# Side-chain changes in a minibinder against SLD5

The target was the DNA replication complex GINS protein SLD5 from Kluyveromyces lactis.

Target sequence: MSIDIDDILAELDRDTTAVEQNASSYPDQSDRTQGNDVSQIRPADKAVDPVAPTQFNKIDDYQKLITHWKNERMSPELLPYPHHLMTRTLIRIQERIELIETLSMGYLEDNQELTVDSKLPLLCMEAELERLKFLVRSFIRCRLSKIDKYSIYLRQQSELPNNAGLSRLDLLMSKEEVKYHMKHSDILLKLFNNAVLKHLPEELQAVNDTEGSISMIDEPDWNKTVFILVCGGVVDESGIDSKLTTDDDGKHCYSVIIEDLNEEIYLLIGAVYVIRYSVIRDLMTEGRVVLI

Starting minibinder: HHRRRIRRLARRPRNFLRKLASNESNRERIRRHLDEEEKASSDGSEKEDIGELRELVELFADDDDPANRARAEKLAKAFFASAANS

Predicted complex (target, then binder):
């Protein structure tokens, strides 16, 4: 069965609080969680990533998702899709939906004198689920807006003659996003060609070959000014940040080069800066900087 | 849902055409080309599309008049909806 992006957004919009009921006792929640077979999911046996997490980590993965959302919101470009994080997150959402439903039915079956305190864990789970769904929904909608805006640019980039064109599209987008993009861009190009361009003289059809011609390709503004927080804390297995250096005062910083001035600038850990996106793009990708 | 998506997408070729039509030299080139295309066509539906596009170009030339903006919006909506179905 093929799932499209609209189906994912619709599921994330679904209200899960409508079936809350009084319950006579709390079933053991660990038993119901174990029944979901989450622990039986195994990564491929290739020695590619044996330590990669397969389960959603409430603290780490939530923070990673917030970071991806912040960067995506403020970035002028569509950022690479976090495939493993999103897979774990969507599985977690589905598991919590099923767990809440199961626990709600268990309370109905017991139909006993339960206090408000007995229902509190269920209410907390519902609140957690709604926060997670909101964050994922917001992240996906932000990305779809960029896919719409840059649809011709993204299509052009995927057609470049390096094999990474197809590989880059898979890194950049989920499979559902690729489907959406192809359908969306096909309609847009058809409208351009059939409604307007075929009726124009040839000298007006070229996007970038005519004197001061208006481009139909909307490209990311790589020189957009952004606010950044310098995070640090990106370390290898030995606890070493390979890009961390020290300024004249002994403070920890990252060094970046402003190309048009051929100047080196030091970005202090914990500080906020206003800087062009192109200068810090690599640091953001590495997780050393977050956009705000 | 499908029709709403087409309306959103149609803004981009519409805005491209509006920018072209703001230049008098471009308008003159477009008029000449459309006249030649209409003469060469034997298809009544194609001639109607050419006529609608010609009117859009002239309406975009005088976009300051609120009546012209309203007519251009109505005509553009119909024109690009038809183009999406072909």
């Amino acid at each position: 069965m093929s799932i499209d992006i609209d189906d994912i957004l619709a599921e994330l919009d679904r209200d899960t609080t409508a079936v809350e009921q009084n319950a006579s006792s709390y079933p053991d929640q660990s038993d119901r969680t174990q029944g979901n077979d989450v622990s039986q999911i195994r990564p491929a046996d290739k020695a590619v990533d044996p330590v990669a997490p397969t389960q959603f980590n409430k603290i780490d993965d939530y923070q990673k998702l917030i970071t991806h959302w912040k960067n995506e919101r403020m970035s002028p470009e569509l950022l690479p899709y976090p495939h493993h994080l999103m897979t774990r997150t969507l599985i977690r959402i589905q598991e919590r939906i099923e767990l809440i439903e199961t626990l709600s039915m268990g309370y109905l079956e017991d139909n006993q004198e339960l206090t408000v305190d007995s229902k509190l864990p269920l209410l907390c789970m519902e609140a957690e689920l709604e926060r997670l769904k909101f964050l994922v929904r917001s992240f996906i909608r932000c990305r779809l807006s960029k896919i719409d805006k840059y649809s011709i640019y993204l299509r052009q980039q995927s057609e470049l003659p390096n094999n990474a064109g197809l590989s880059r599209l898979d890194l950049l987008m989920s499979k559902e996003e690729v489907k959406y993009h192809m359908k969306h861009s096909d309609i847009l190009l058809k409208l351009f060609n059939n409604a307007v361009l075929k009726h124009l003289p040839e000298e007006l059809q070229a996007v970038n070959d005519t004197e001061g011609s208006i481009s139909m390709i909307d490209e990311p503004d790589w020189n957009k000014t952004v606010f950044i927080l310098v995070c640090g804390g990106v370390v290898d297995e030995s606890g070493i940040d390979s890009k961390l250096t020290t300024d004249d005062d002994g403070k920890h910083c990252y060094s970046v080069i402003i190309e048009d001035l051929n100047e080196e600038i030091y970005l202090l850990i914990g500080a906020v800066y206003v800087i062009r996106y192109s200068v810090i793009r690599d640091l953001m990708t590495e997780g050393r900087v977050v956009l705000i | 849902h499908h029709r709403r998506r087409i309306r959103r997408l149609a803004r981009r070729p519409r805005n491209f055409l509006r920018k072209l039509a703001s230049n008098e030299s471009n308008r003159e080139r477009i008029r000449r080309h459309l006249d030649e295309e209409e003469k060469a066509s034997s298809d009544g539906s194609e001639k109607e599309d050419i006529g609608e596009l010609r009117e859009l170009v002239e309406l975009f030339a005088d976009d300051d008049d609120p009546a012209n903006r309203a007519r251009a919006e109505k005509l553009a909506k119909a024109f690009f909806a038809s183009a999406a179905n072909s």

All structures and outcomes here were computed, so they are plausible predictions that no measurement has verified.

## Binder helix 1 near target H184 and I187

The predicted binding call for I6V was essentially no change, so the starting design remained the reference. Binder I6 only grazed target I187 and L191, and valine did the same. The methyl group that was removed had apparently contributed little.

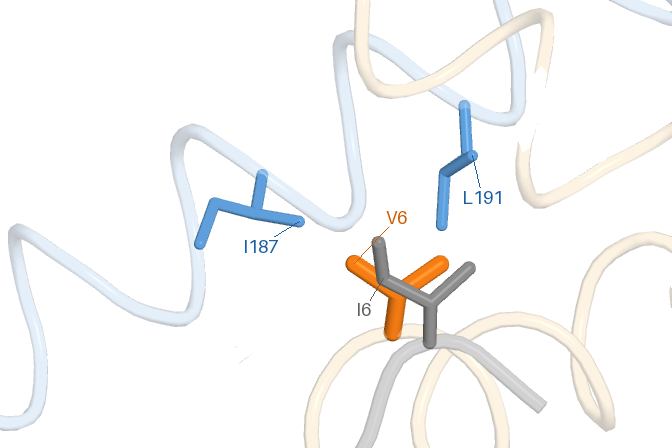
Binder change I6V beside target I187 and L191, with the old side chain gray, the new one orange and target residues blue. These views use one predicted model apiece and draw its polar contacts as dashes; a bond that most other predictions lack is treated as absent in the text.

Relative to the reference, R5Y made the modelled interaction stronger, and this variant became the new reference. Binder R5 had placed its positive charge near target K183. Tyrosine instead hydrogen-bonded to target H184 and lay against both H184 and I187. Relief of charge repulsion and the ring's new contacts may both have helped.

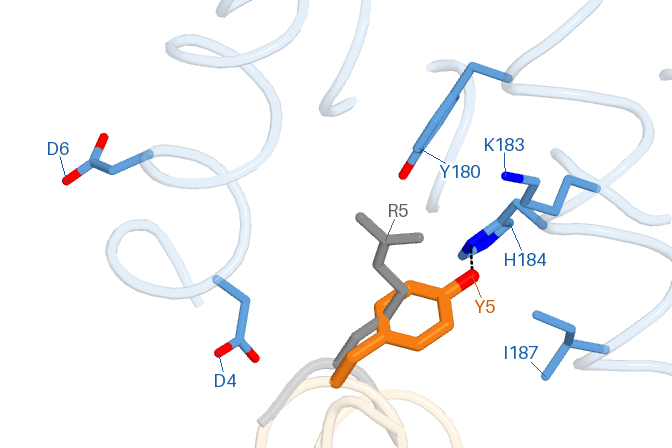
Binder change R5Y with target Y180, K183, H184 and I187.

## Around target L191 to V196

L17Q with A84L probably impaired binding, by a large predicted margin, and neither was kept. Binder L17 in helix 1 had brushed target V196, and binder A84 in helix 4 had brushed target L191. The variant could not be placed reliably on the target. A polar amide beside hydrophobic surface or added bulk could have been responsible.

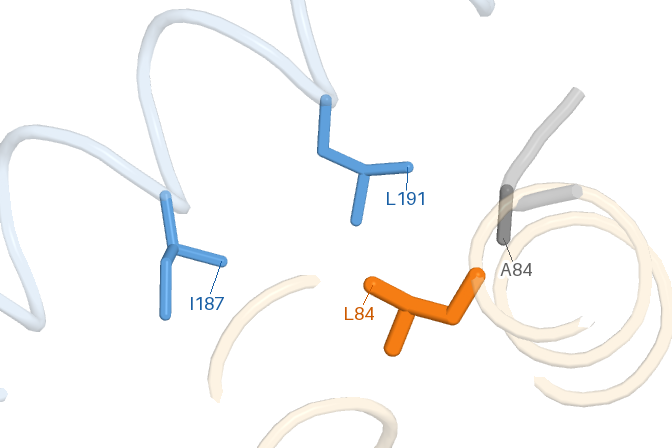
Binder change A84L with target I187 and L191.

For I6Y with P13R, the computed call was a large loss, leaving the reference in place. Binder I6 had made only slight contact with target I187, whereas binder P13 had rested on target L191 and F192. No trustworthy complex emerged. A long, charged arginine seemed ill suited to that hydrophobic patch, although the tyrosine could also have interfered.

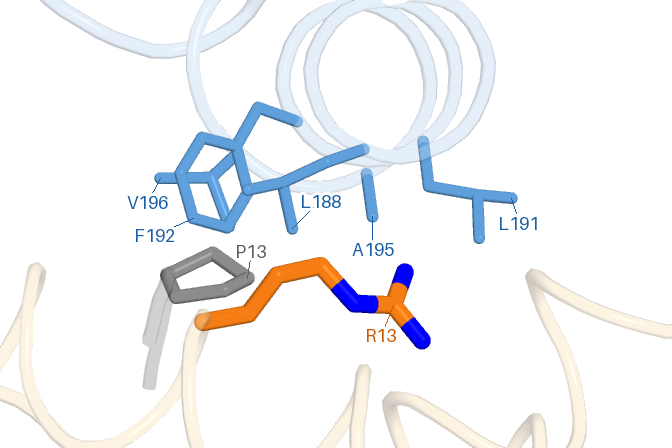
Binder change P13R with target L188, L191, F192, A195 and V196.

## The flanks: target D13, H199 and I214

Compared with the reference, R4V, I6Q and E37D together weakened the predicted interaction and were dropped. In binder helix 1, V4 reached target D13 where arginine had had no consistent partner, and Q6 lost the light touch on target I187. In helix 2, binder E37 had hydrogen-bonded to target H199 and lain against it, but aspartate only skimmed target K198 and H199. Being a methylene shorter plausibly cost that bond, though E37D was not tested alone.

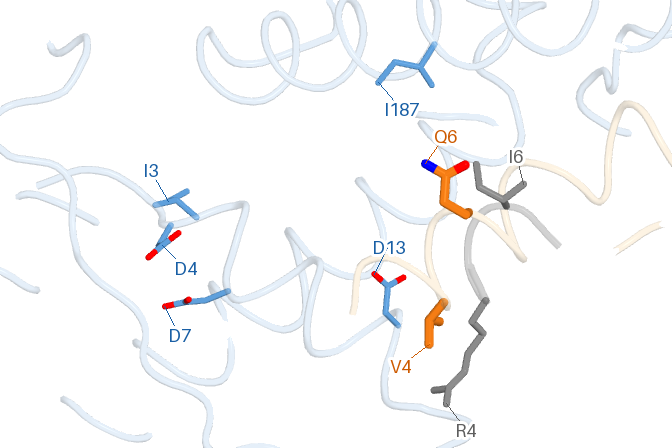
Binder changes R4V and I6Q with target I3, D4, D7, D13 and I187.

K19E with F80H likely hurt binding badly, as modelled, and the reference stood. Binder K19 in helix 1 had leaned on target I214, while binder F80 in helix 4 had covered target A195 and V196. The variant's position was too uncertain to read contacts from. Either the charge reversal or the smaller, more polar ring could have disrupted the fit.

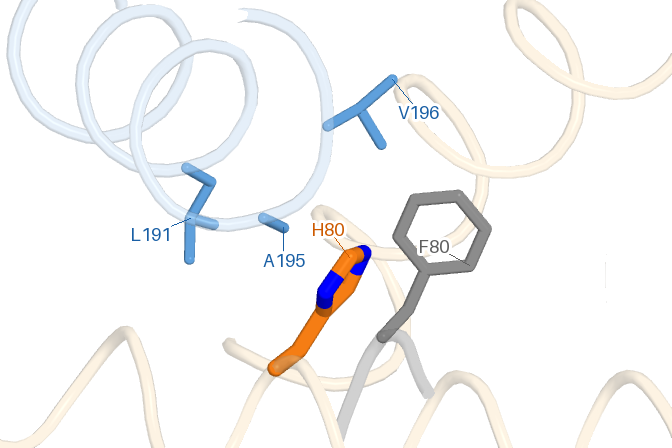
Binder change F80H with target L191, A195 and V196.

The predicted call for I30W with E37H, both in helix 2, was a large loss, and the pair was discarded. Binder I30 had nestled against target L200 and L204, and binder E37 had supplied the hydrogen bond to target H199. With no dependable bound structure, crowding by tryptophan and loss of the carboxylate remained only possible explanations.

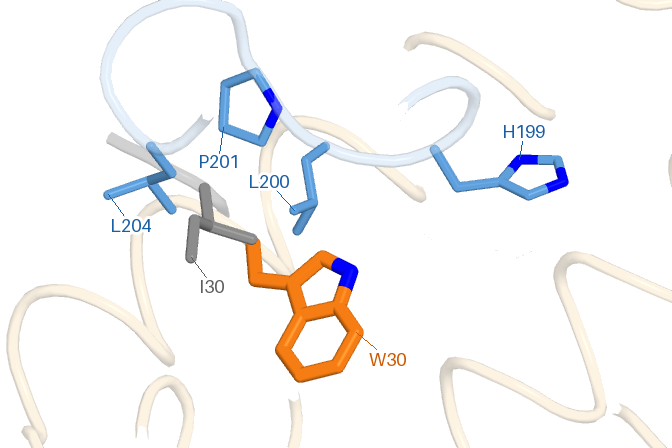
Binder change I30W with target H199, L200, P201 and L204.

## The target surface from L188 to H199

Against the reference, I6V with P13A made the computed interaction weaker, so neither was carried forward. Binder V6 lacked isoleucine's faint contact with target I187, while A13 still met target L191 and F192, as proline had. Nearby, binder F16 exchanged target I214 and S215 for V196. Since I6V had been neutral in the starting design, P13A was the likelier cause, perhaps because alanine did not reproduce the proline ring's shape or backbone constraint.

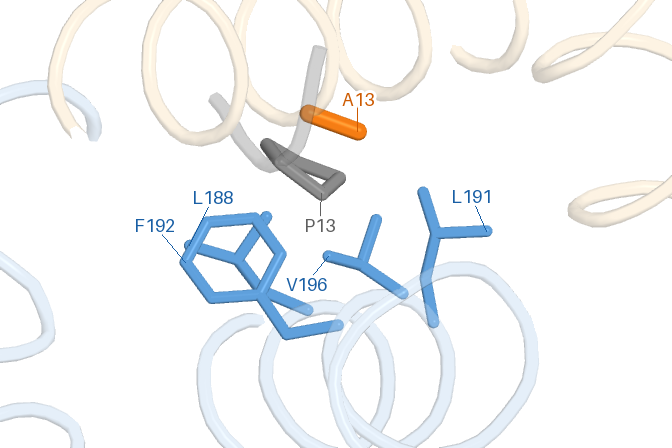
Binder change P13A with target L188, L191, F192 and V196.

L53T probably impaired binding, going by the prediction, and was not kept. Binder L53 in helix 3 had sat against target H199, and threonine still did. Elsewhere, helix 1 gained some hydrophobic contacts while binder P13 lost target L191. The contacts did not clearly explain the result, though a shorter, polar side chain may have covered the histidine less well.

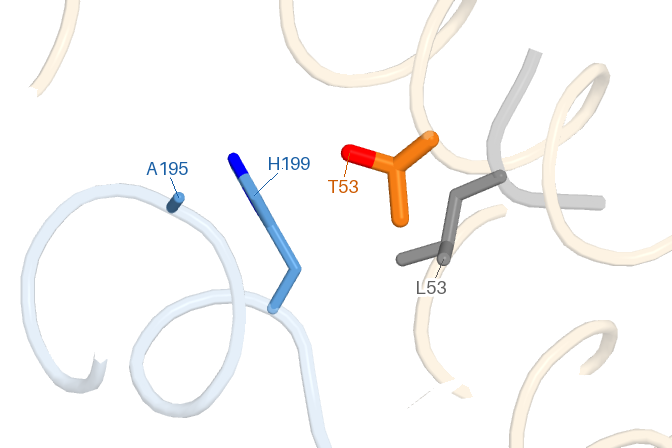
Binder change L53T with target A195 and H199.

The modelled binding call for L9I, R12Q and F16Y, all in helix 1, was a gain, and they joined R5Y in the reference. Binder I9 kept leucine's contacts with target H184, I187 and L188. Binder Q12 stayed against target L188 and F192 and retained arginine's hydrogen bond to the target backbone at D148, but not at K149. Binder Y16, like phenylalanine, lay against target F192, I214, S215 and M216.

Binder F80 also picked up target L191. Such similar contacts offered no clear reason for the gain, and no single change could take the credit.

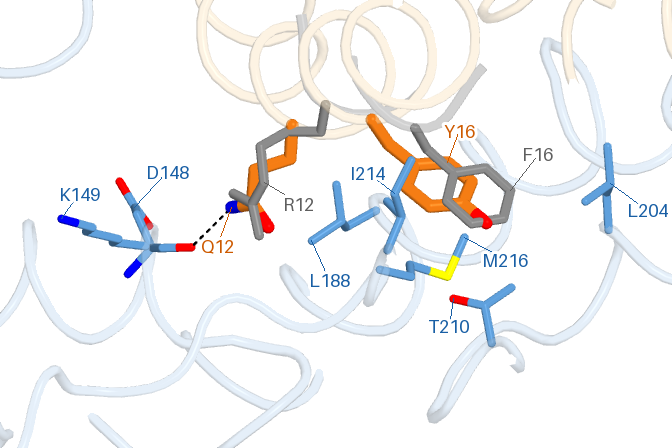
Binder changes F16Y and R12Q with target D148, K149, L188, L204, I214 and M216.

## Binder helices 1, 2 and 4 across the target face

Relative to that reference, L17H, R29W and E73G made the predicted interaction far weaker and were set aside. Binder L17 had lightly touched target V196, binder R29 had just reached target P201 and E203, and binder E73 had had no regular target partner. No reliable arrangement was found for the variant. Added polarity at position 17, bulk at 29 or a helix-loosening glycine at 73 could each have contributed.

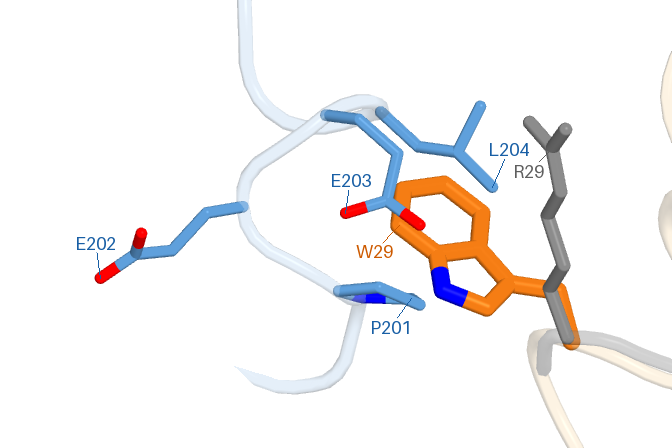
Binder change R29W, with the variant laid onto the earlier design's pose, beside target P201, E202, E203 and L204.

R4P with P13V most likely damaged binding, with a large computed drop, and the reference was retained. Binder position 4 still touched target D13, and position 13 still touched target L191 and F192. However, the hydrogen bond to target H184 passed from binder Y5 to Q12, Q12 left target F192, and binder Y16 left target I214. Adding one proline and removing another may have altered how helix 1 sat.

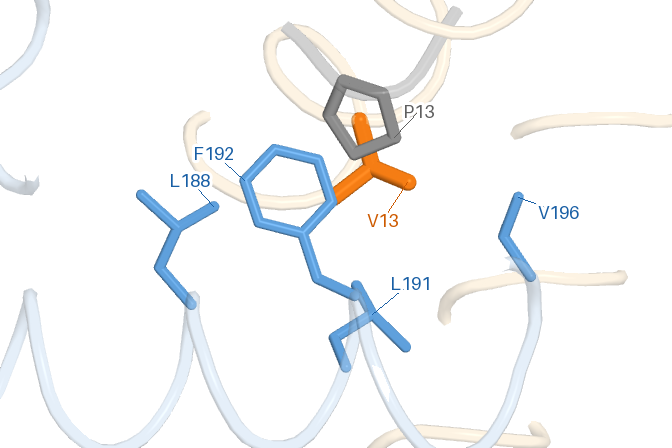
Binder change P13V with target L188, L191, F192 and V196.

For V57I with A84L, the predicted call was no real change, so neither was adopted. Binder position 57 in helix 3 made no lasting target contact with either side chain. Binder L84 settled against target L191, which alanine had only grazed, without evident benefit. Its tolerance here pointed toward L17Q as the problem in the earlier pairing, although the reference had since changed.

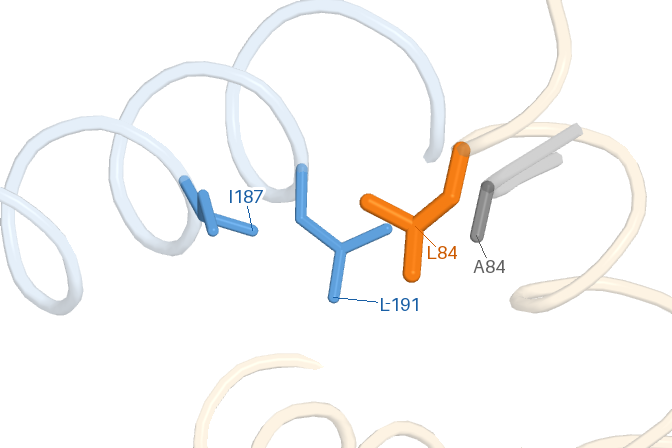
Binder change A84L beside target I187 and L191.

Set against the reference, N26V with F79Y strengthened the modelled interaction, and both were carried forward. In helix 2, binder N26 had rested on target L204, whereas valine only brushed target L204 and I214. In helix 4, binder Y79 preserved phenylalanine's contact with target A195 and added a hydrogen bond to that residue's backbone. The bond was an appealing explanation, but F79Y was not isolated, and binder L17 and N23 also gained contacts with target V196 and I214, respectively.

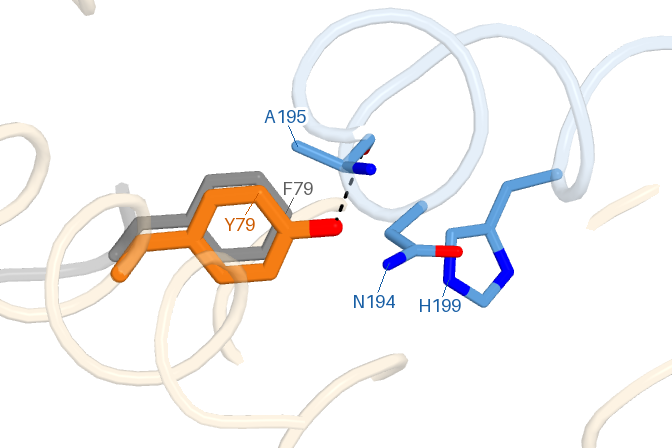
Binder change F79Y with target N194, A195 and H199.

P13M probably impaired binding, severely so in the prediction, and was rejected. Binder P13 had fitted against target L188, L191 and F192. Methionine kept L191 and F192, but the binder shifted, with its I9 losing target I187 and its Q12 losing target F192. This lone change, in line with the arginine, alanine and valine variants, suggested that proline's particular geometry helped seat helix 1.

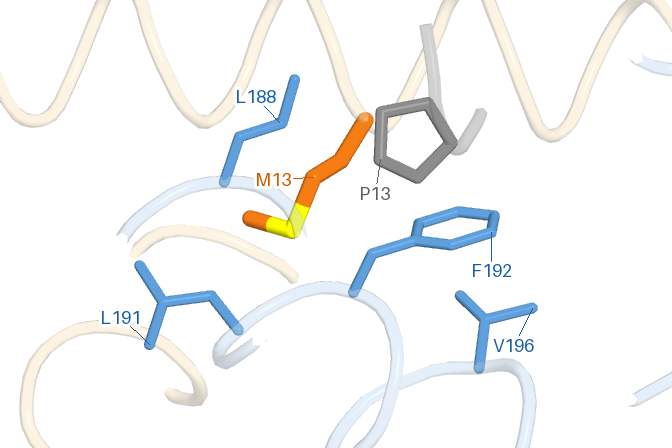
Binder change P13M with target L188, L191, F192 and V196.

## The whole interface

The best design carried R5Y, L9I, R12Q, F16Y, N26V and F79Y, and was predicted to bind far better than the start, with a confidently modelled interface.

Final minibinder: HHRRYIRRIARQPRNYLRKLASNESVRERIRRHLDEEEKASSDGSEKEDIGELRELVELFADDDDPANRARAEKLAKAYFASAANS

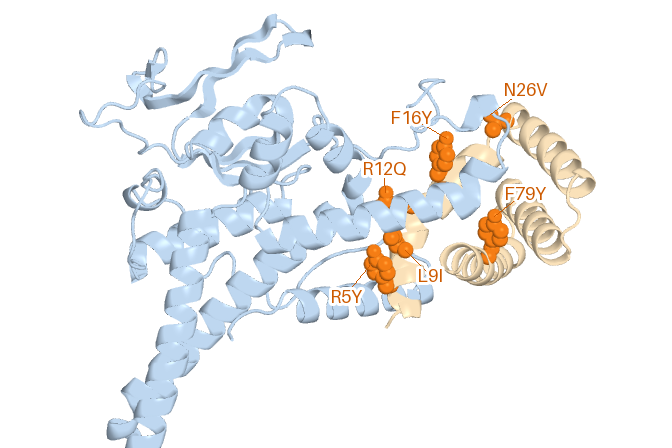
The final complex, with the target pale blue, the binder pale orange and side chains that differ from the start as orange spheres.

The predictions favored a binder whose helix 1 followed the largely hydrophobic target surface from H184 to F192. The clearest preferences were tyrosine over arginine at binder position 5, beside target H184, and proline at binder position 13. Aliphatic I9, hydrogen-bonding Q12 and aromatic Y16 were favored as a set. In the final model, binder R8 also formed salt bridges with target D13 and D148, and binder R29 with target E203.

Around target H199 and L200, the preferred binder offered leucine at 53, isoleucine at 30, histidine at 33 and a glutamate at 37 long enough to hydrogen-bond. Over target A195 and V196, it presented nonpolar L17, F80 and A83, with Y79 reaching the target backbone.

The predictions argued directly against methionine at binder position 13 and threonine at 53. Less certainly, because the changes came in groups, they disfavored other replacements for P13, polar residues at 17 or 80, a bulky ring at 30, and giving up the glutamate at 37.